Editing an antibody Fv against a discoidin domain-containing protein

The target is a discoidin domain-containing protein from Comamonadaceae.

Target sequence: MAAVRLGHTERVQRYAVTSSFDQVPRDPKDWQFQGSNDGSTWTTLDTQSDQAFAKRVELKTYAIANPASYRYYRLKITANNGDDTFTDLSELGLLFSRPQ

Starting Fv, numbered sequentially along each chain: VH: QVQLKQSGPGLVQPSQSLSITCTVSGFSLTGYLVHWVRQSPGKGLEWLGVILNERDTYYNTPFTSRLSINKDNSKSQVFFKMNSLQSNDTAIYYCARSSRYRPYALDYWGQGTLVTVSA VL: DILLTQSPVILSVSPGERVSFSCRASQSVFMFFHWYQQRTNGSPRLLIKYLSTLADGIPSRFSGSGSGTDFTLSINSVESEDIADYYCQQYGNNLITFGAGTKLELK

In silico complex, binder last:
Amino acid sequence: MAAVRLGHTERVQRYAVTSSFDQVPRDPKDWQFQGSNDGSTWTTLDTQSDQAFAKRVELKTYAIANPASYRYYRLKITANNGDDTFTDLSELGLLFSRPQ
Amino acid sequence: QVQLKQSGPGLVQPSQSLSITCTVSGFSLTGYLVHWVRQSPGKGLEWLGVILNERDTYYNTPFTSRLSINKDNSKSQVFFKMNSLQSNDTAIYYCARSSRYRPYALDYWGQGTLVTVSA
Amino acid sequence: DILLTQSPVILSVSPGERVSFSCRASQSVFMFFHWYQQRTNGSPRLLIKYLSTLADGIPSRFSGSGSGTDFTLSINSVESEDIADYYCQQYGNNLITFGAGTKLELK
Repeated sequence: MAAVRLGHTERVQRYAVTSSFDQVPRDPKDWQFQGSNDGSTWTTLDTQSDQAFAKRVELKTYAIANPASYRYYRLKITANNGDDTFTDLSELGLLFSRPQ
Repeated sequence: QVQLKQSGPGLVQPSQSLSITCTVSGFSLTGYLVHWVRQSPGKGLEWLGVILNERDTYYNTPFTSRLSINKDNSKSQVFFKMNSLQSNDTAIYYCARSSRYRPYALDYWGQGTLVTVSA
Repeated sequence: DILLTQSPVILSVSPGERVSFSCRASQSVFMFFHWYQQRTNGSPRLLIKYLSTLADGIPSRFSGSGSGTDFTLSINSVESEDIADYYCQQYGNNLITFGAGTKLELK
């Protein structure tokens, strides 16, 4: 599970998941991208299944249909690509929406 | 103490090959990425490629046909080879490191190798 | 490719002044955006990572901000050791590109 704490709430419109340089079976496959304001109560913002990464350190991006403002964001990984023990990723990236 | 030390020739004839060795200390190559970046007055900083492990080497598209990056983990060395150099390949060539969790944040750089391709 | 446009090309300042460096991306790059410092005859040095996080050993007079396509590096009180070229970097499209740089010089 990867998480990001922000200094204030932000509205995230898109996020990115970057595969690690470790072996492919450790890549995230199924996950929920979630937001929270207290770090305890989480709202699911996007659910992905059967994801795969063609290369090491490959960045893939995902849109959030109904963005809202949260102080915390996390990737709750529920399955990997076949490793019995480990799940790994390089980066979780966020694209913020700023009021004009 | 993390160090990347570069060696290799500085003057190259047109159409010849460039070879640079980057010798690292203070970290293990098996845990890090090594990138190659060049710097020229005309194009500034250009990313050339990266080696992650024995089977995962990626090149910037314009260089794919003439660039080869290899490494020897036991010698702590990364080898850069670029073929068919022309005058516009004159630049300072750098090796630079990044970690697995920050793969494109180049936190330590070699001293650079000035490569001049004679006219 | 994502283009990074840095402005101005040259900043001339006196010690103690506040200065800001601009970098604009041709499309959104997420938080996959870093700044580098390069002193004369030196190699690039990682200065700020992920928009606003100072790299290890970087003085607190440096700060970074921005979102989406518009990014700013600031020095709140310039010191003589800050005389250098400054470069922005992005990789939001799986391809590393750099800006052309802004030179900071003393008046």

All structures and outcomes here are computed rather than measured, with each effect drawn from a comparison of predicted interfaces.

Step 1 is light Y91R. Predicted affinity improves. Light Tyr91 lies against target Glu91 and hydrogen-bonds to it, whereas arginine forms a salt bridge with that glutamate and rests on target Leu59. The charge pairing probably outweighs the hydrogen bonds that heavy Tyr104 and light Asn94 lose to the target backbone. This variant becomes the running best.

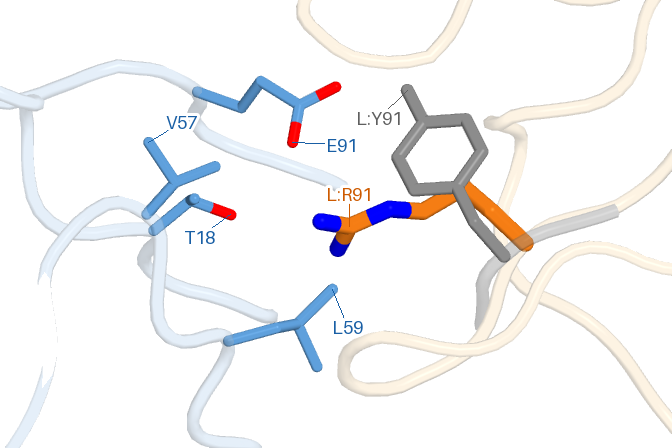
Light Y91R near target Leu59 and Glu91, with the old side chain gray, the new one orange and target residues blue. Each close-up shows one of several predicted models, with close polar atoms joined by dashes; the text goes by what most predictions agree on, which may be fewer bonds.

Step 2 pairs heavy Y32W with light N93Y. Modelled against the target, the variant shows a large loss in affinity. Heavy Tyr32 grazes target Phe21, while tryptophan finds no lasting contact. Light Tyr93 reaches target Thr61, but light Phe30 leaves target Gly93. The added bulk may fit poorly, though neither edit can be blamed separately. Both are dropped.

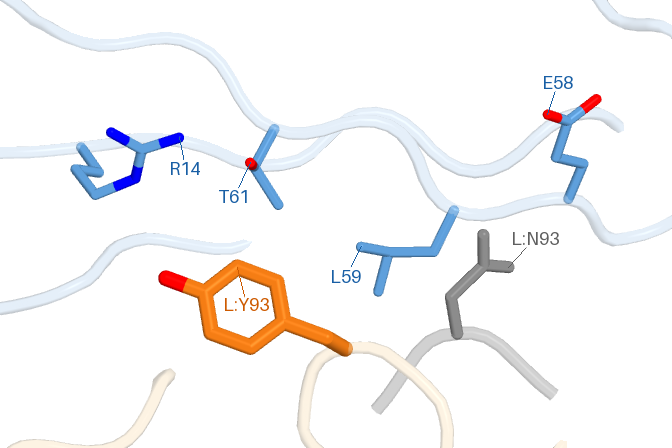
Light N93Y near target Leu59 and Thr61.

Step 3 is light F30L. This variant is predicted to be a weaker binder than the running best. The phenylalanine covers target Arg14, Tyr15, Ala16, Thr61, Gly93, Leu94 and Leu95; leucine reaches only Ala16, Leu59 and Leu95. A broad ring seems to span these strands better than a smaller, branched side chain. Light Phe30 stays.

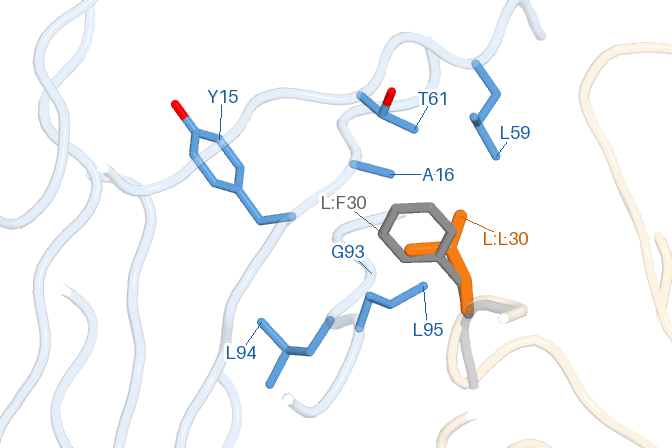
Light F30L among target Tyr15, Ala16, Leu59 and Leu95.

Step 4 combines heavy L52V and Y104F. Computed affinity improves. Valine keeps the leucine's contacts with target Phe21 and Val57 but gives up Arg56, and either ring at heavy 104 only brushes target Val57. Heavy Asp56 now meets target Lys55 and hydrogen-bonds to the backbone of target Arg56, while the backbone of heavy Thr57 bonds to that lysine. The shorter valine may let its loop settle closer, but neither edit is tested alone. Both enter the running best.

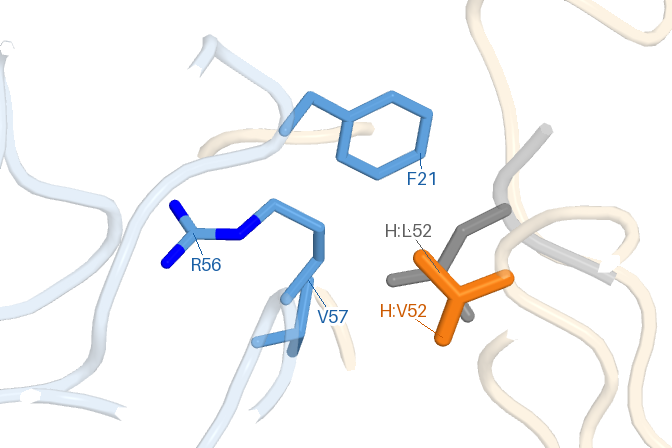
Heavy L52V beside target Phe21, Arg56 and Val57.

Step 5 is light R91A. The prediction is a large loss in affinity. Alanine has neither the charge to pair with target Glu91 nor the arginine's reach toward target Leu59. The variant cannot be placed reliably on the target, so its contacts are unknown, but the result suggests that the arginine is an anchor. It is retained.

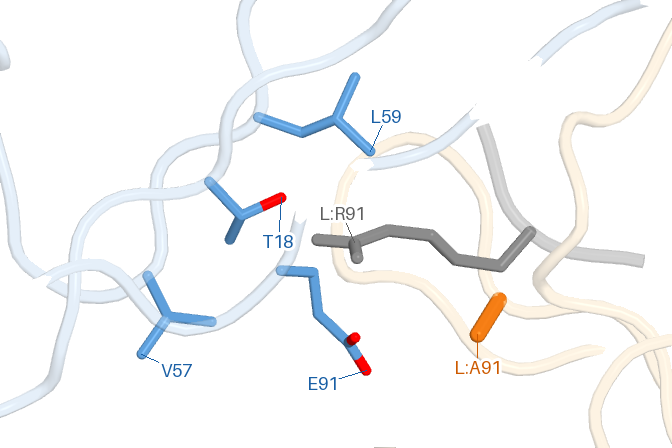
Light R91A with target Leu59 and Glu91.

Step 6 brings together heavy L33F, heavy Y58E and light F32L. The variant is expected to bind more weakly than the running best. Heavy Phe33 keeps the leucine's contacts with target Phe21 and Val57. Heavy Glu58 lacks the tyrosine's hydrogen bonds to the backbone of target Arg56, Val57 and Glu58. Light Leu32 still meets target Glu91 and Gly93 but loses Ala16, Leu59 and Leu92. Either loss could matter, and this step cannot separate them. None of the edits is kept.

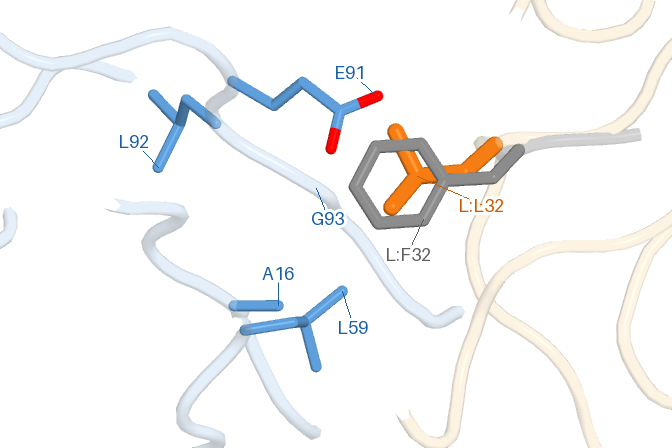
Light F32L among target Ala16, Leu59, Glu91 and Gly93.

Step 7 is heavy F104R. Predicted affinity is reduced. Both side chains only skim target Val57, so the contacts do not explain the difference. Heavy Phe104 stays.

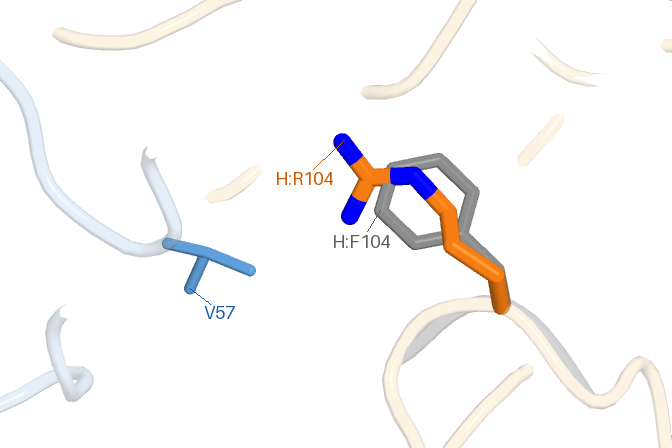
Heavy F104R near target Val57.

Step 8 is heavy Y58E alone. Modelled against the target, it shows essentially no change in affinity. The tyrosine's packing and its hydrogen bonds to the target backbone give way to a salt bridge with target Lys55. Heavy Asp56 and Thr57 lose the contacts gained in step 4, while light Gly68 and Arg91 find new hydrogen bonds to the target backbone. The trade appears even, which points to the other edits, or the combination, for the loss in step 6. The running best keeps tyrosine.

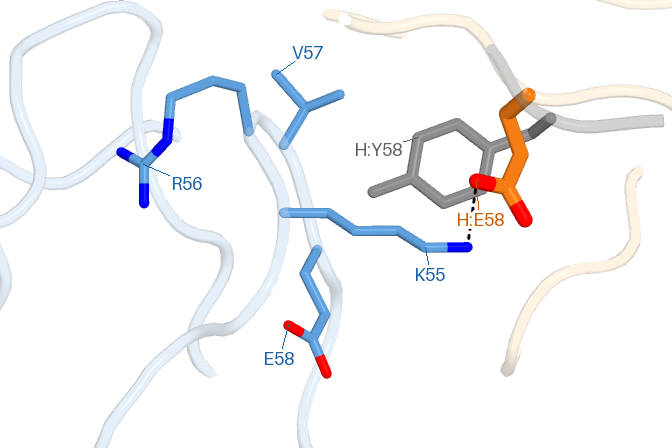
Heavy Y58E alongside target Lys55, Arg56, Val57 and Glu58.

Step 9 combines heavy G31R, heavy Y32M and light F32I. The result is predicted to be a much weaker binder. The edited heavy positions lose their faint contact with target Phe21. Of the patch that light Phe32 covers, isoleucine holds only target Glu91, and the Fv shifts on the target. Removing the ring is a plausible cause, as in step 6, though that edit is not isolated. The running best stands.

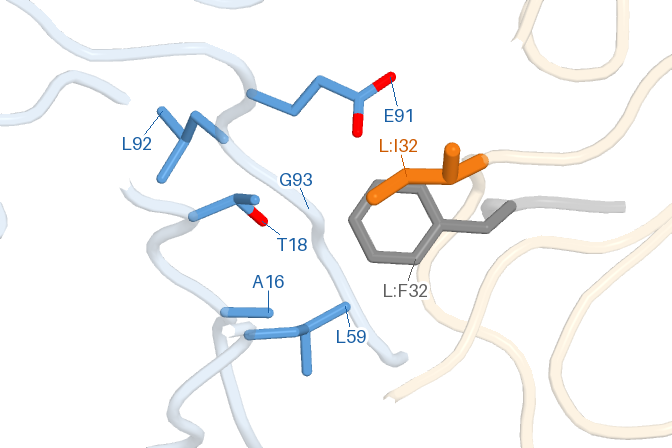
Light F32I with target Ala16, Leu59, Glu91 and Leu92.

Step 10 makes heavy G31S, Y32S and R102S. Computed affinity improves. Heavy positions 31 and 32 graze target Phe21 before and after, and heavy 102 has no stable contact in either form, so their own contacts do not explain the gain. Elsewhere, heavy Tyr101 settles against target Asp88 and light Met31 against target Gly93, while heavy Thr57 and Tyr58 lose some contacts. The benefit may be indirect and cannot be assigned to one serine. All three join the running best.

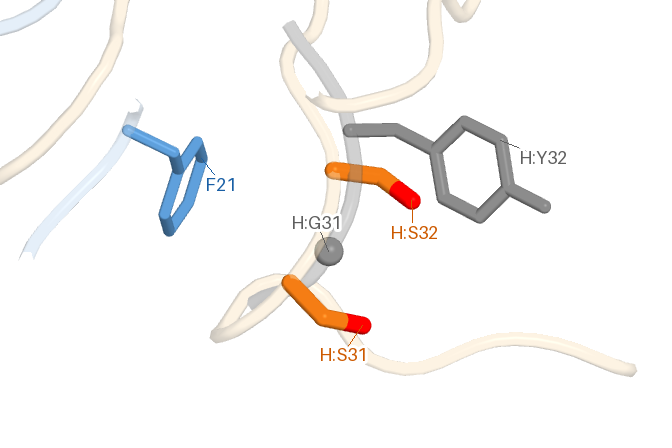
Heavy G31S and Y32S near target Phe21.

Step 11 pairs light F32K and N93S. The variant shows a large loss in predicted affinity. Lysine forms a salt bridge with target Glu91 and still touches Leu59, but gives up the ring's contacts with target Ala16, Leu92 and Gly93. Light 93 goes from marginal contact to nothing steady. Another charge pair with the glutamate apparently cannot replace the ring's coverage, although the serine may share the cost. Both edits are dropped.

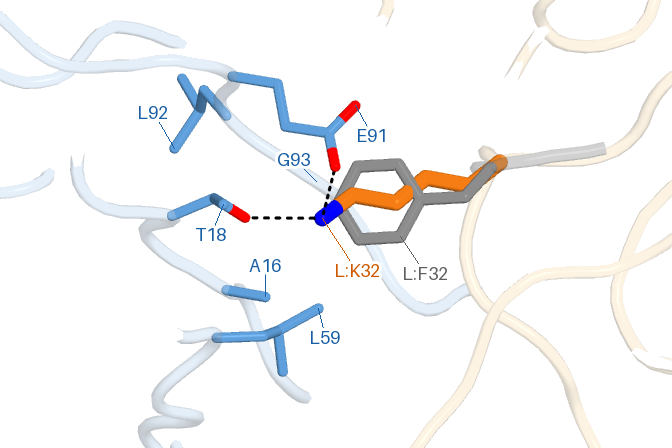
Light F32K among target Ala16, Leu59, Glu91 and Gly93.

Step 12 is heavy T57R. This variant is expected to bind about as well as the running best. Threonine only brushes target Lys55, and arginine hydrogen-bonds to it through its own backbone. The new side chain itself seems to add little, and the edit is not carried forward.

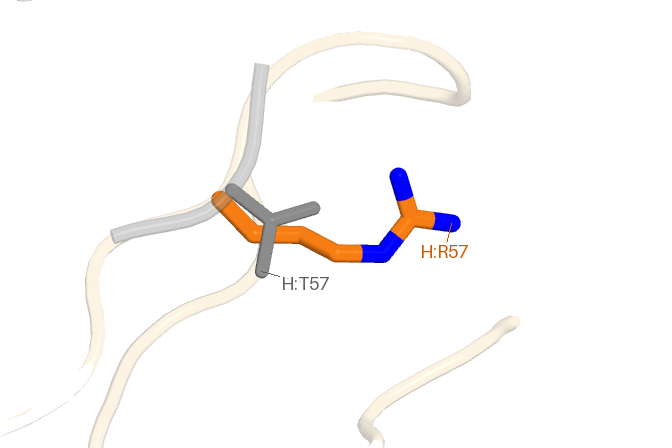
Heavy T57R, with no target residue close enough to be drawn.

Step 13 combines heavy Y58R, P103A and F104W. Predicted affinity falls sharply. Heavy Arg58 keeps the hydrogen bonds to the backbone of target Arg56 and Val57 but no longer lies against target Lys55. Alanine loosens the proline's fit against target Val57 and Glu91, while tryptophan makes firmer contact with that valine. Heavy Leu33, Val52 and Asp56 also lose contacts. Charge repulsion near the target's lysine and removal of the rigid proline could both contribute. The running best is unchanged.

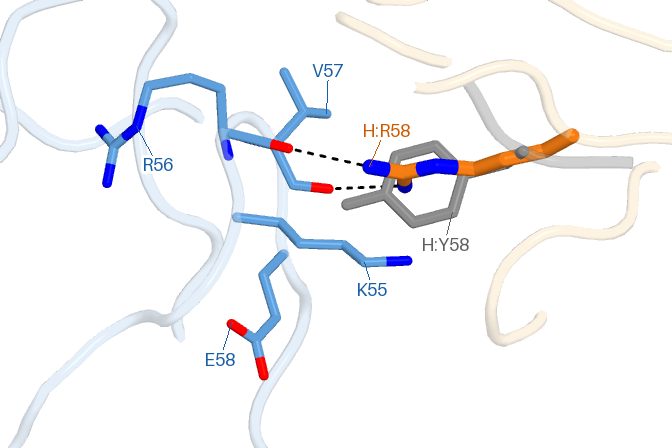
Heavy Y58R alongside target Lys55, Arg56 and Val57.

Step 14 is heavy P103Q. Modelled against the target, it loses affinity. Glutamine keeps the proline's contacts with target Val57 and Glu91, reaches target Phe21 and hydrogen-bonds to target Ser90. However, heavy Arg100 loses its own contact with that phenylalanine and its backbone hydrogen bond to that serine. The longer side chain seems to gain at a neighbour's expense, and proline may also help shape the loop. Heavy Pro103 stays.

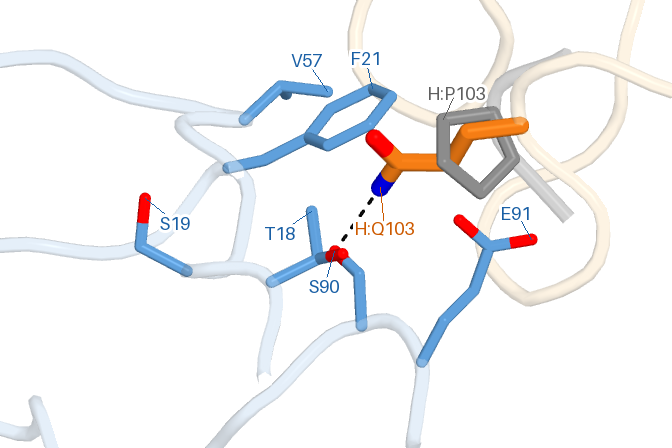
Heavy P103Q among target Phe21, Val57, Ser90 and Glu91.

Step 15 is light R91W. The variant is predicted to be a far weaker binder than the running best. Tryptophan still rests on target Leu59 but cannot form the salt bridge with target Glu91. Heavy Leu33 also parts from target Val57, and heavy Tyr101 from target Asp88. Taken with the tyrosine and alanine results, this suggests that bulk cannot substitute for positive charge here. The edit is dropped.

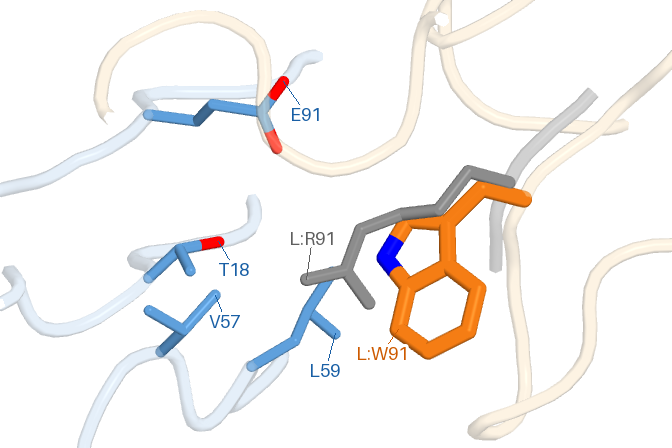
Light R91W near target Leu59 and Glu91.

The overall best is the design from step 10, which carries light Y91R and heavy G31S, Y32S, L52V, R102S and Y104F. Its interface is modelled with confidence, and it is predicted to bind far better than the starting Fv.

Final sequence: VH: QVQLKQSGPGLVQPSQSLSITCTVSGFSLTSSLVHWVRQSPGKGLEWLGVIVNERDTYYNTPFTSRLSINKDNSKSQVFFKMNSLQSNDTAIYYCARSSRYSPFALDYWGQGTLVTVSA VL: DILLTQSPVILSVSPGERVSFSCRASQSVFMFFHWYQQRTNGSPRLLIKYLSTLADGIPSRFSGSGSGTDFTLSINSVESEDIADYYCQQRGNNLITFGAGTKLELK

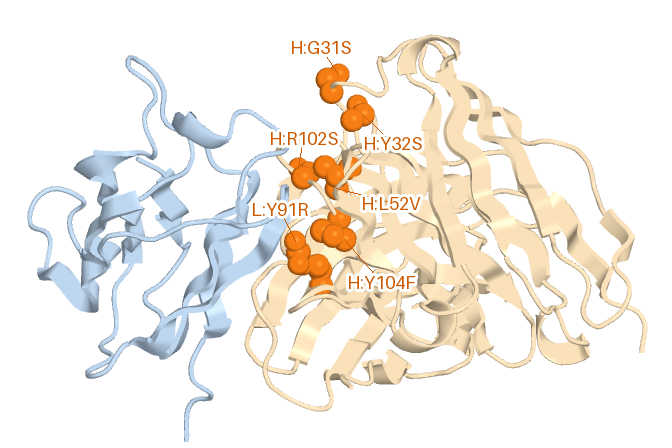
The final complex, with the target pale blue, the binder pale orange and side chains that differ from the start as orange spheres.

Against this target, the predictions favor a salt bridge to target Glu91 with broad nonpolar contact beside it. Arginine at light 91 supplies the charge and outperforms tyrosine, alanine and tryptophan. Phenylalanine at light 30 and 32 covers the target strands around Ala16 and Gly93 to Leu95. The evidence is direct for light 30, while light 32 is only edited in combinations.

On the heavy chain, the predictions favor proline at 103, against target Val57 and Glu91. The best design also sets compact hydrophobic residues, heavy Leu33 and Val52, against target Phe21 and Val57, and pairs heavy Arg100 with target Asp22 and Asp88, though none of these is tested alone. Beside target Lys55, heavy 58 accepts either tyrosine or glutamate. Small serines, as a group, suit the peripheral heavy positions 31, 32 and 102.

The changes to avoid, by these predictions, are removing the charge at light 91, giving up the rings at light 30 and 32, replacing heavy Pro103 and placing arginine at heavy 104. A new salt bridge or hydrogen bond has to be weighed against the packing it gives up and the neighbouring contacts it displaces.